Mutating a nanobody against a SnoaL-like domain-containing protein

The target is a SnoaL-like domain-containing protein from Hyphomicrobiales.

Target sequence: MPAQVSEAEKARIERAIQAAVSGSWKEFAELTDEPFPNDASMREQFGDTSSRLQQADGNWEMTSGLGIVPDGSARLITVLIKAPPTVDIVLTLHSTSDRDDSTISIWTFFQQVNWGD

Starting nanobody, numbered sequentially along the chain: EVQLLESGGGEVQPGGSLRLSCAASGFISFTDYLSWYRQAPGKQREWVSTIFGGVHTFYAESVKGRFTISRDNAKNTLYLQMSSLRAEDTAVYYCAKSGSGDIDFDNEDDVEYWGQGTLVTVKP

This is the structural model for those sequences.
């Protein structure tokens, strides 16, 4: 059977999005189990993205993908949020297991960018 | 369409070093995974290393501490710095791109685009 996002991972995604909808950086920052590498950069990403979600007023669609490192040591969860009028938002989580005691960290929360130019 | 072109393979003595390069063309999303795979003679192609977001790196246990994956965004180029090479590292090395969907890195069918490969030979 293909691997699935765990209930703990789903709950963390939901809480992160709720924090963004409410505009609460404090709540968002408490949802990462490991510190952000650059706190100021993440806060800026959060502010911009939170504003776009608030403007969408609940009118968005989400899809997720799960990347599995072969020895099971890392689970990479990418959530794409399509918020009108034209914004794709990327939430990326790193998770250490599919169990309730997983260490779950927020790696990205920003509008889609094109790299390679 | 993405095209991937590897270079930098060659012959090396045990304990030696090589740096592989993979020039990418086309659009690569920030959510794409860039990876190296390898195929030794008579064996299945196996995952070696992945980089996500330019900075998050993952390695097969057999290469941890010896290989380093990196990306130069300005040049749209993926690298694999290999050191402390062993005879077991002899293989054709492939650059690969996978999308943001459900990906099992052990499952090569989840790879979207492959390079043509570059041969690394570590002499016995």
């Amino acid at each position: 059977m293909p691997a699935q996002v765990s209930e703990a991972e789903k709950a963390r995604i939901e809480r992160a999005i709720q924090a963004a909808v409410s505009g609460s950086w404090k709540e968002f920052a408490e949802l990462t189990d490991e510190p952000f590498p650059n706190d100021a950069s993440m806060r800026e990403q959060f502010g911009d993205t939170s504003s776009r979600l608030q403007q969408a007023d609940g009118n968005w669609e989400m899809t997720s993908g799960l990347g599995i490192v072969p020895d099971g040591s890392a689970r990479l969860i990418t959530v794409l949020i399509k918020a009108p009028p034209t914004v794709d938002i990327v939430l990326t989580l790193h998770s250490t297991s599919d169990r309730d005691d997983s260490t779950i960290s927020i790696w990205t929360f920003f509008q889609q960018v094109n790299w390679g130019d | 369409e993405v095209q991937l072109l590897e270079s930098g393979g060659g012959e090396v003595q045990p304990g030696g070093s090589l740096r592989l390069s993979c020039a990418a063309s086309g659009f690569i999303s920030f959510t794409d995974y860039l990876s190296w795979y390898r195929q030794a003679p008579g064996k299945q192609r196996e995952w070696v290393s992945t980089i996500f977001g330019g900075v998050h790196t993952f390695y097969a246990e057999s290469v941890k501490g010896r290989f380093t994956i990196s990306r130069d965004n300005a040049k749209n180029t993926l690298y694999l710095q290999m050191s402390s090479l062993r005879a077991e590292d002899t293989a054709v090395y492939y650059c690969a791109k996978s999308g943001s969907g459900d990906i099992d890195f052990d499952n090569e069918d989840d790879v979207e685009y492959w390079g043509q490969g570059t041969l690394v030979t570590v002499k016995p």

All structures and outcomes described here are computed predictions, and none has been verified by measurement.

The first mutant carries Phe58Ile in the binder's CDR2, where the phenylalanine lies against target Val69, Ala74, Leu76 and Trp107. It is predicted to bind on par with the parent sequence, meaning the best design so far, which stays unchanged. Isoleucine loses Trp107 but keeps the other contacts, suggesting that a smaller hydrophobic side chain can cover this patch.

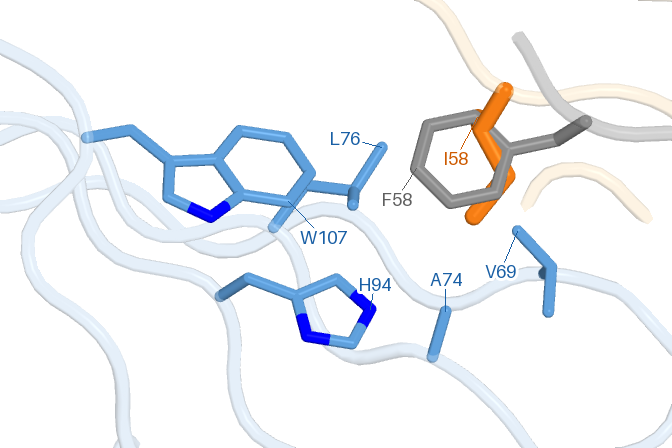
Phe58Ile, with the old side chain in gray, the new one in orange, and target Val69, Ala74, Leu76 and Trp107 in blue. Here and below, any dashes link polar atoms that lie close in one sampled model; some don't hold up in repeat predictions, and the text doesn't count them.

Asp102Glu lengthens a CDR3 side chain that hydrogen-bonds to the backbone of target Leu66. In predicted binding, the mutant is inferior to the parent sequence and is dropped. It cannot be placed reliably on the target, so contacts do not explain the loss.

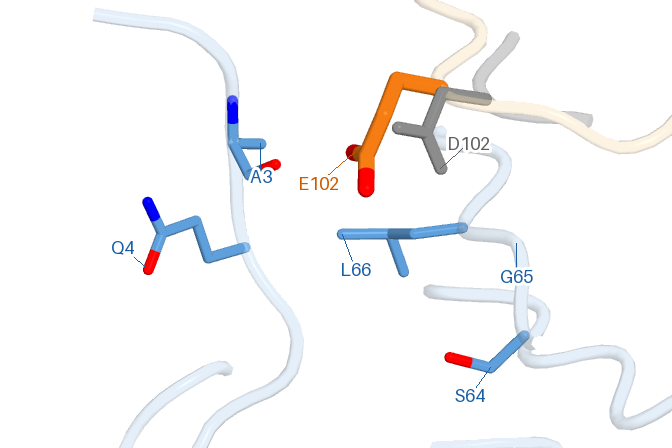
Asp102Glu near target Ser64, Gly65 and Leu66.

His56Phe replaces a CDR2 histidine that rests on target Trp107. This mutant is expected to bind more avidly and becomes the parent sequence. Phenylalanine keeps Trp107 and also reaches target Pro37 and Thr108, so its less polar ring probably suits this surface better.

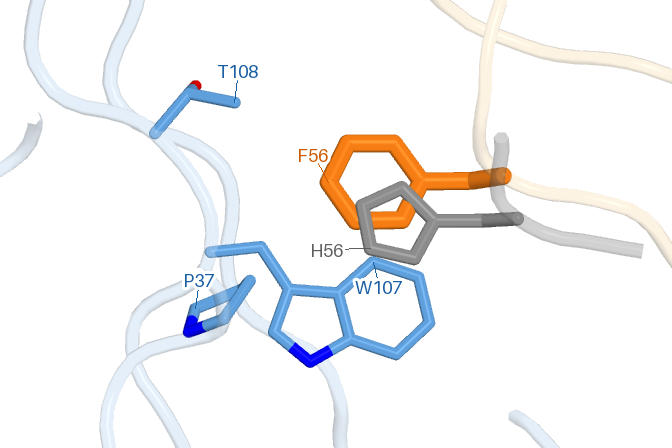
His56Phe beside target Pro37, Trp107 and Thr108.

The next mutant combines Phe52His in CDR2 with Asp106Leu in CDR3, where the old residues touch target Thr92 and Pro70, respectively. Predicted affinity worsens sharply, and neither mutation is kept. No dependable binding pose emerges, and either change could be responsible.

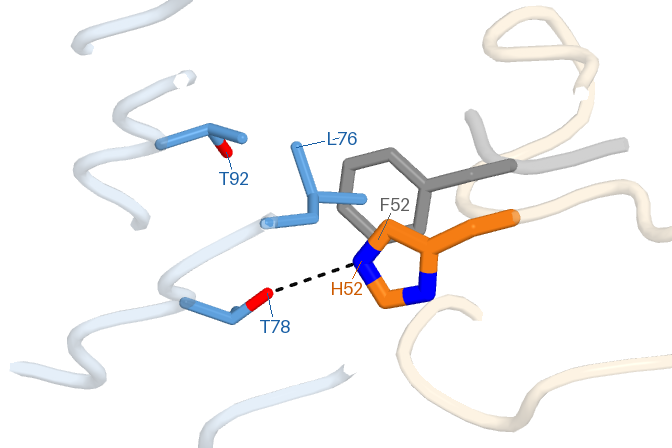
Phe52His near target Leu76, Thr78 and Thr92.

Ser100Thr and Ile103Val both alter CDR3. Ser100 only grazes target Gly65 and Leu80, while Ile103 forms backbone-to-backbone hydrogen bonds with target Leu66 and Ile68. Built into the parent sequence, the pair tightens modelled binding and is carried forward. Both new residues make the same contacts as the old ones, leaving the gain unexplained.

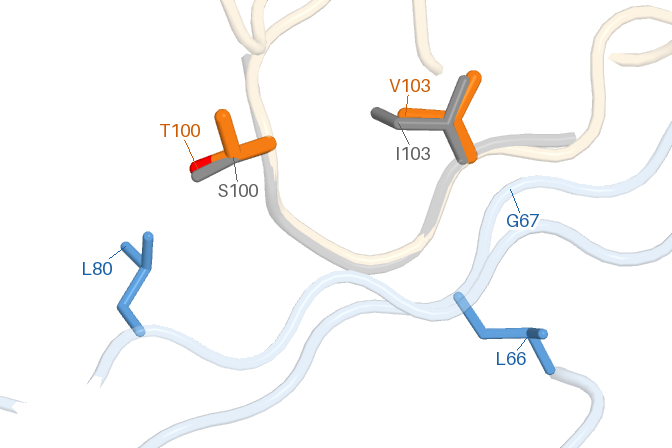
Ser100Thr and Ile103Val with target Leu66, Gly67 and Leu80.

Phe30Ser and Phe105Leu remove two binder rings. In CDR1, Phe30 touches target Phe110 and Trp115; in CDR3, Phe105 lies along target Ile68, Val69 and Pro70. When both mutations are introduced, the computed complex is weaker, and the parent sequence stands. Ser30 hydrogen-bonds to the backbone of target Val113, while Leu105 keeps a backbone bond to Ile68 but no longer nestles against it. Lost hydrophobic contact at either site may outweigh the new hydrogen bonds.

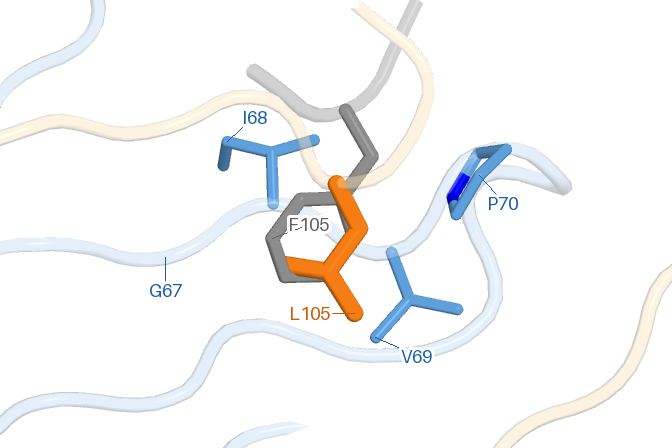
Phe105Leu beside target Ile68, Val69 and Pro70.

Gly101Trp and Phe105Trp add bulk to CDR3. Gly101 brushes target Gly65 and Leu66, and Phe105 covers the target's Ile68 to Pro70 stretch. The mutant is predicted to bind far more weakly than the parent sequence and is set aside. Its pose is uncertain, so crowding or lost glycine flexibility can only be guessed at.

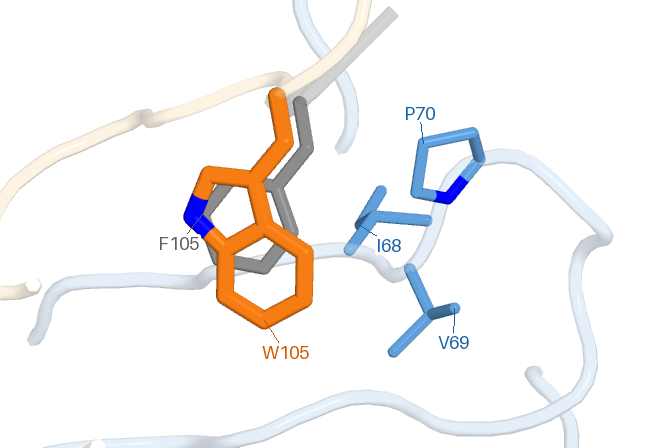
Phe105Trp near target Ile68, Val69 and Pro70.

Phe56Leu removes the binder ring that meets target Pro37 and Trp107. In predicted binding, this makes the mutant far inferior to the parent sequence, so Phe56 stays. Leucine reaches only Trp107. Hydrophobicity alone seems insufficient here, perhaps because a flat ring fits against the tryptophan better than a branched chain does.

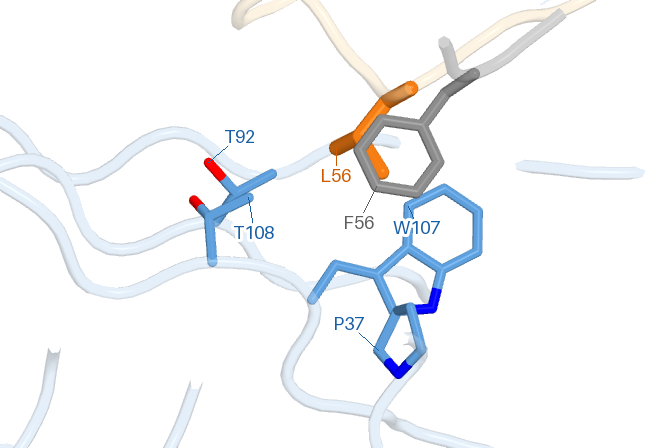
Phe56Leu with target Pro37, Trp107 and Thr108.

Thr100Phe enlarges a CDR3 residue that scarcely reaches target Gly65 and Leu80. The mutant is expected to bind more avidly and becomes the parent sequence. The new ring spreads across target Thr63, Ser64, Gly65, Thr78 and Leu80, probably burying strand surface that serine and threonine are too short to cover.

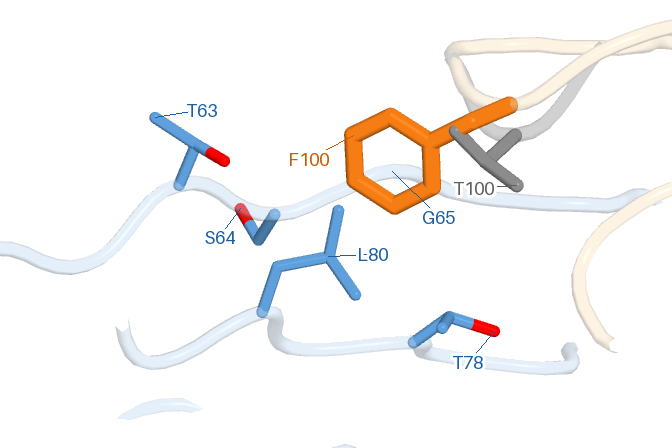
Thr100Phe among target Thr63, Ser64, Gly65, Thr78 and Leu80.

Phe30Met, Phe58Met and Asp102Asn come together. Binder Phe30 now touches target Val90, Thr108 and Phe110; Phe58 touches target Val69, Ala74 and Trp107; and Asp102 bonds to the backbone of target Leu66. Predicted affinity worsens, and all three are dropped. Asparagine preserves the hydrogen bond, but Met30 shifts to target Trp115 and Met58 loses Trp107. Reduced aromatic contact is a plausible cause, although the lost charge may also matter.

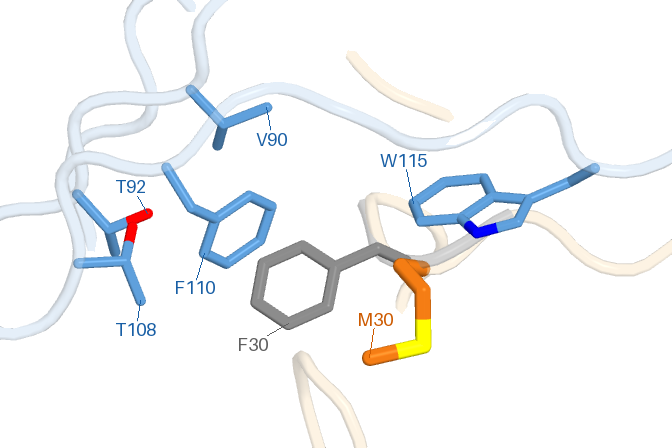
Phe30Met with target Val90, Thr108, Phe110 and Trp115.

Phe52Val shrinks the CDR2 side chain that sits against target Leu76 and Thr92. Engineered into the parent sequence, it greatly loosens modelled binding and is discarded. Valine keeps Leu76 but loses Thr92, and several CDR1 contacts disappear too. This position appears to need the reach of a large ring.

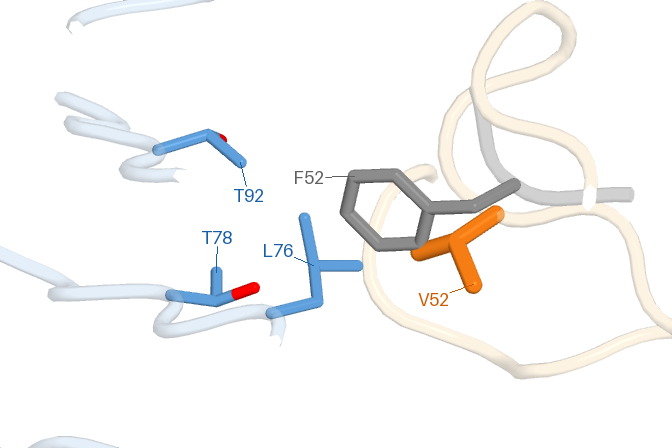
Phe52Val beside target Leu76, Thr78 and Thr92.

Ile28Tyr, Phe52Tyr and Val103Tyr put a tyrosine in each CDR. Ile28 skims target Trp115, Phe52 meets target Leu76 and Thr92, and Val103 pairs with the backbone of target Leu66 and Ile68. When these mutations are introduced, the predicted complex is tighter, and all three join the parent sequence. Tyr52 adds contact with target Thr78 and a hydrogen bond to Thr92. Tyr28 finds no stable partner in this model, and Tyr103 keeps the backbone bonds. The Tyr52 hydroxyl is a plausible contributor, but no mutant isolates it.

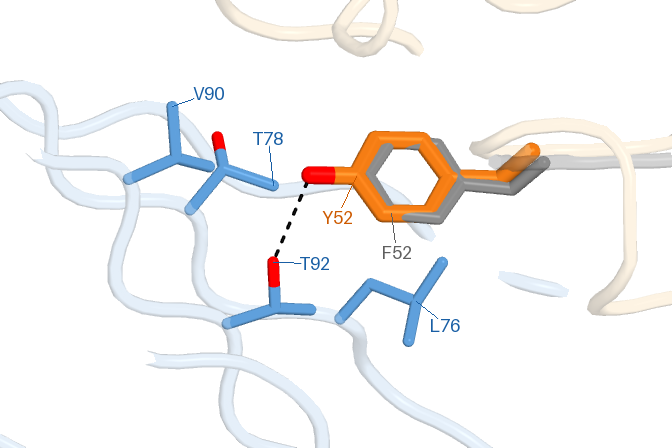
Phe52Tyr with target Leu76, Thr78, Val90 and Thr92.

Phe56His and Phe105Leu change two binder rings, the first touching target Pro37, Trp107 and Thr108, the second target Ile68, Val69 and Pro70. The mutant is predicted to show much weaker binding, so the parent sequence is retained. There is no trustworthy pose to inspect, though the result agrees with the earlier preference for phenylalanine over histidine at position 56.

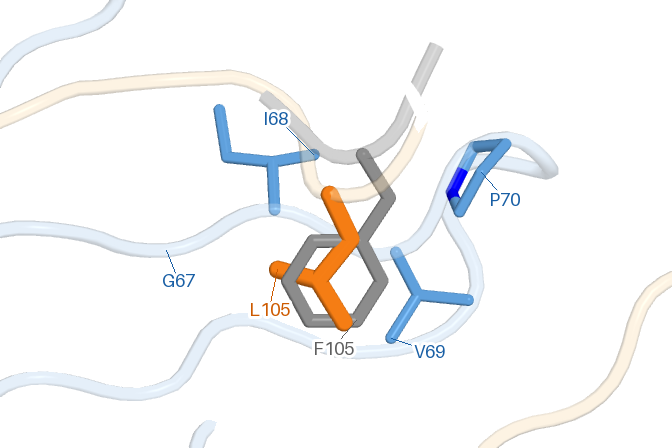
Phe105Leu near target Gly67, Ile68, Val69 and Pro70.

Tyr33Trp enlarges a CDR1 residue that leans on target Leu76. In computed binding, the mutant is far inferior to the parent sequence and is rejected. Tryptophan keeps Leu76 and adds target Gly67, so its contacts do not explain the loss. The wider ring may fit poorly, or the tyrosine hydroxyl may matter.

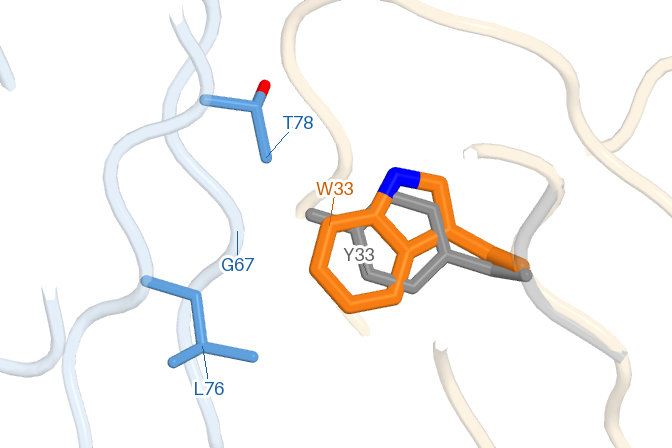
Tyr33Trp beside target Gly67, Leu76 and Thr78.

Phe56Trp widens the binder ring facing target Pro37, Trp107 and Thr108. The mutant is expected to bind about as well as the parent sequence, which stays unchanged. Tryptophan keeps Trp107 and Thr108 but loses Pro37, suggesting that extra ring area is tolerated without being useful.

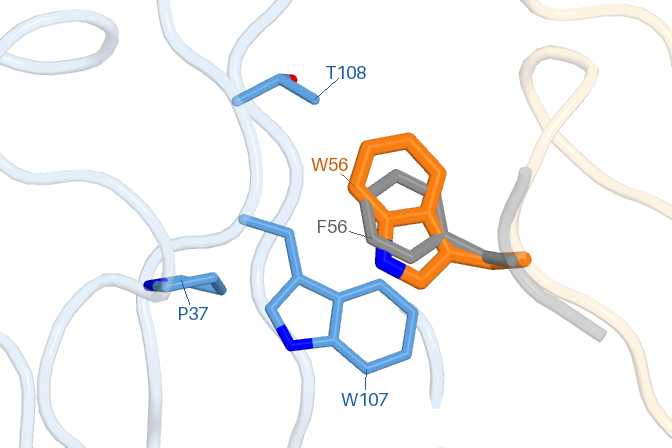
Phe56Trp with target Pro37, Trp107 and Thr108.

Ser29Ala is paired with Phe56Tyr. Ser29, in CDR1, makes only glancing contact with target Gln112, while Phe56 meets target Pro37, Trp107 and Thr108. Predicted affinity improves, and both mutations enter the parent sequence. Ala29 settles against Gln112. Tyr56 gives up Pro37 and Thr108 but stays on Trp107 and hydrogen-bonds to its backbone. Either new interaction could account for the gain.

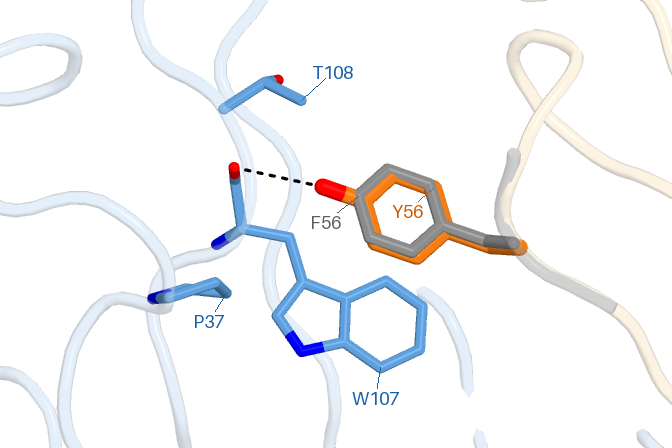
Phe56Tyr beside target Pro37, Trp107 and Thr108.

Ala29Ser, Tyr56His and Asp102Pro alter the binder residues that engage target Gln112, Trp107 and Leu66, respectively. Built into the parent sequence, they greatly loosen predicted binding and are not kept. The complex cannot be modelled with confidence, so the cause is unclear, although a proline side chain cannot supply the hydrogen bond that aspartate makes.

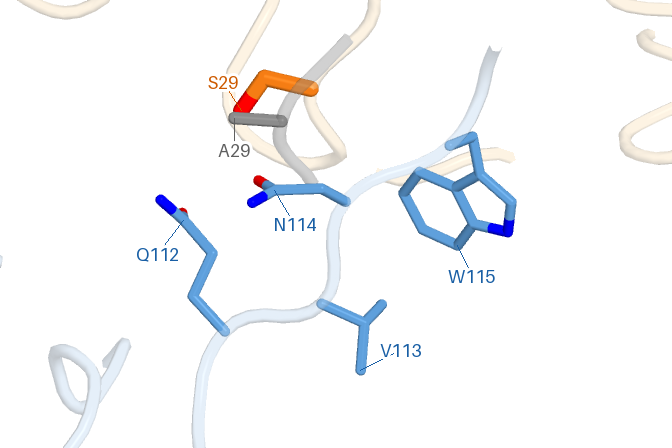
Ala29Ser, laid onto the parent sequence's pose, near target Gln112, Val113, Asn114 and Trp115.

The best design overall carries Ile28Tyr, Ser29Ala, Phe52Tyr, His56Tyr, Ser100Phe and Ile103Tyr, and is predicted to bind far better than the starting nanobody.

Final sequence: EVQLLESGGGEVQPGGSLRLSCAASGFYAFTDYLSWYRQAPGKQREWVSTIYGGVYTFYAESVKGRFTISRDNAKNTLYLQMSSLRAEDTAVYYCAKSGFGDYDFDNEDDVEYWGQGTLVTVKP

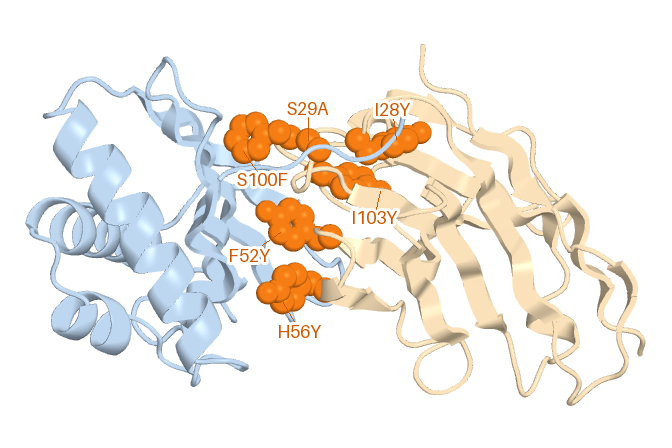
The whole final complex, with the target in pale blue, the binder in pale orange, and side chains that differ from the start as orange spheres.

Against this target, the predictions favor aromatic side chains laid across its strands. Binder position 56 does best with phenylalanine, tryptophan or tyrosine against target Trp107. Position 52 suits phenylalanine or tyrosine reaching target Thr92, and at both sites tyrosine can add a hydrogen bond. Position 100 benefits from a phenylalanine long enough to cover target Thr78 and Leu80, while position 58 accepts either phenylalanine or isoleucine.

The favored designs also hold CDR3 against target Leu66 and Ile68, through Asp102 and the backbones of residues 103 and 105. The backbone bonds at 103 persist with isoleucine, valine or tyrosine. Binder Phe30 and Phe105 seem worth keeping for their hydrophobic contacts, though their replacements appear only in combinations. The predictions argue against valine at 52, leucine or histidine at 56, tryptophan at 33 and glutamate at 102, so added bulk seems to pay only where there is uncovered target surface within reach.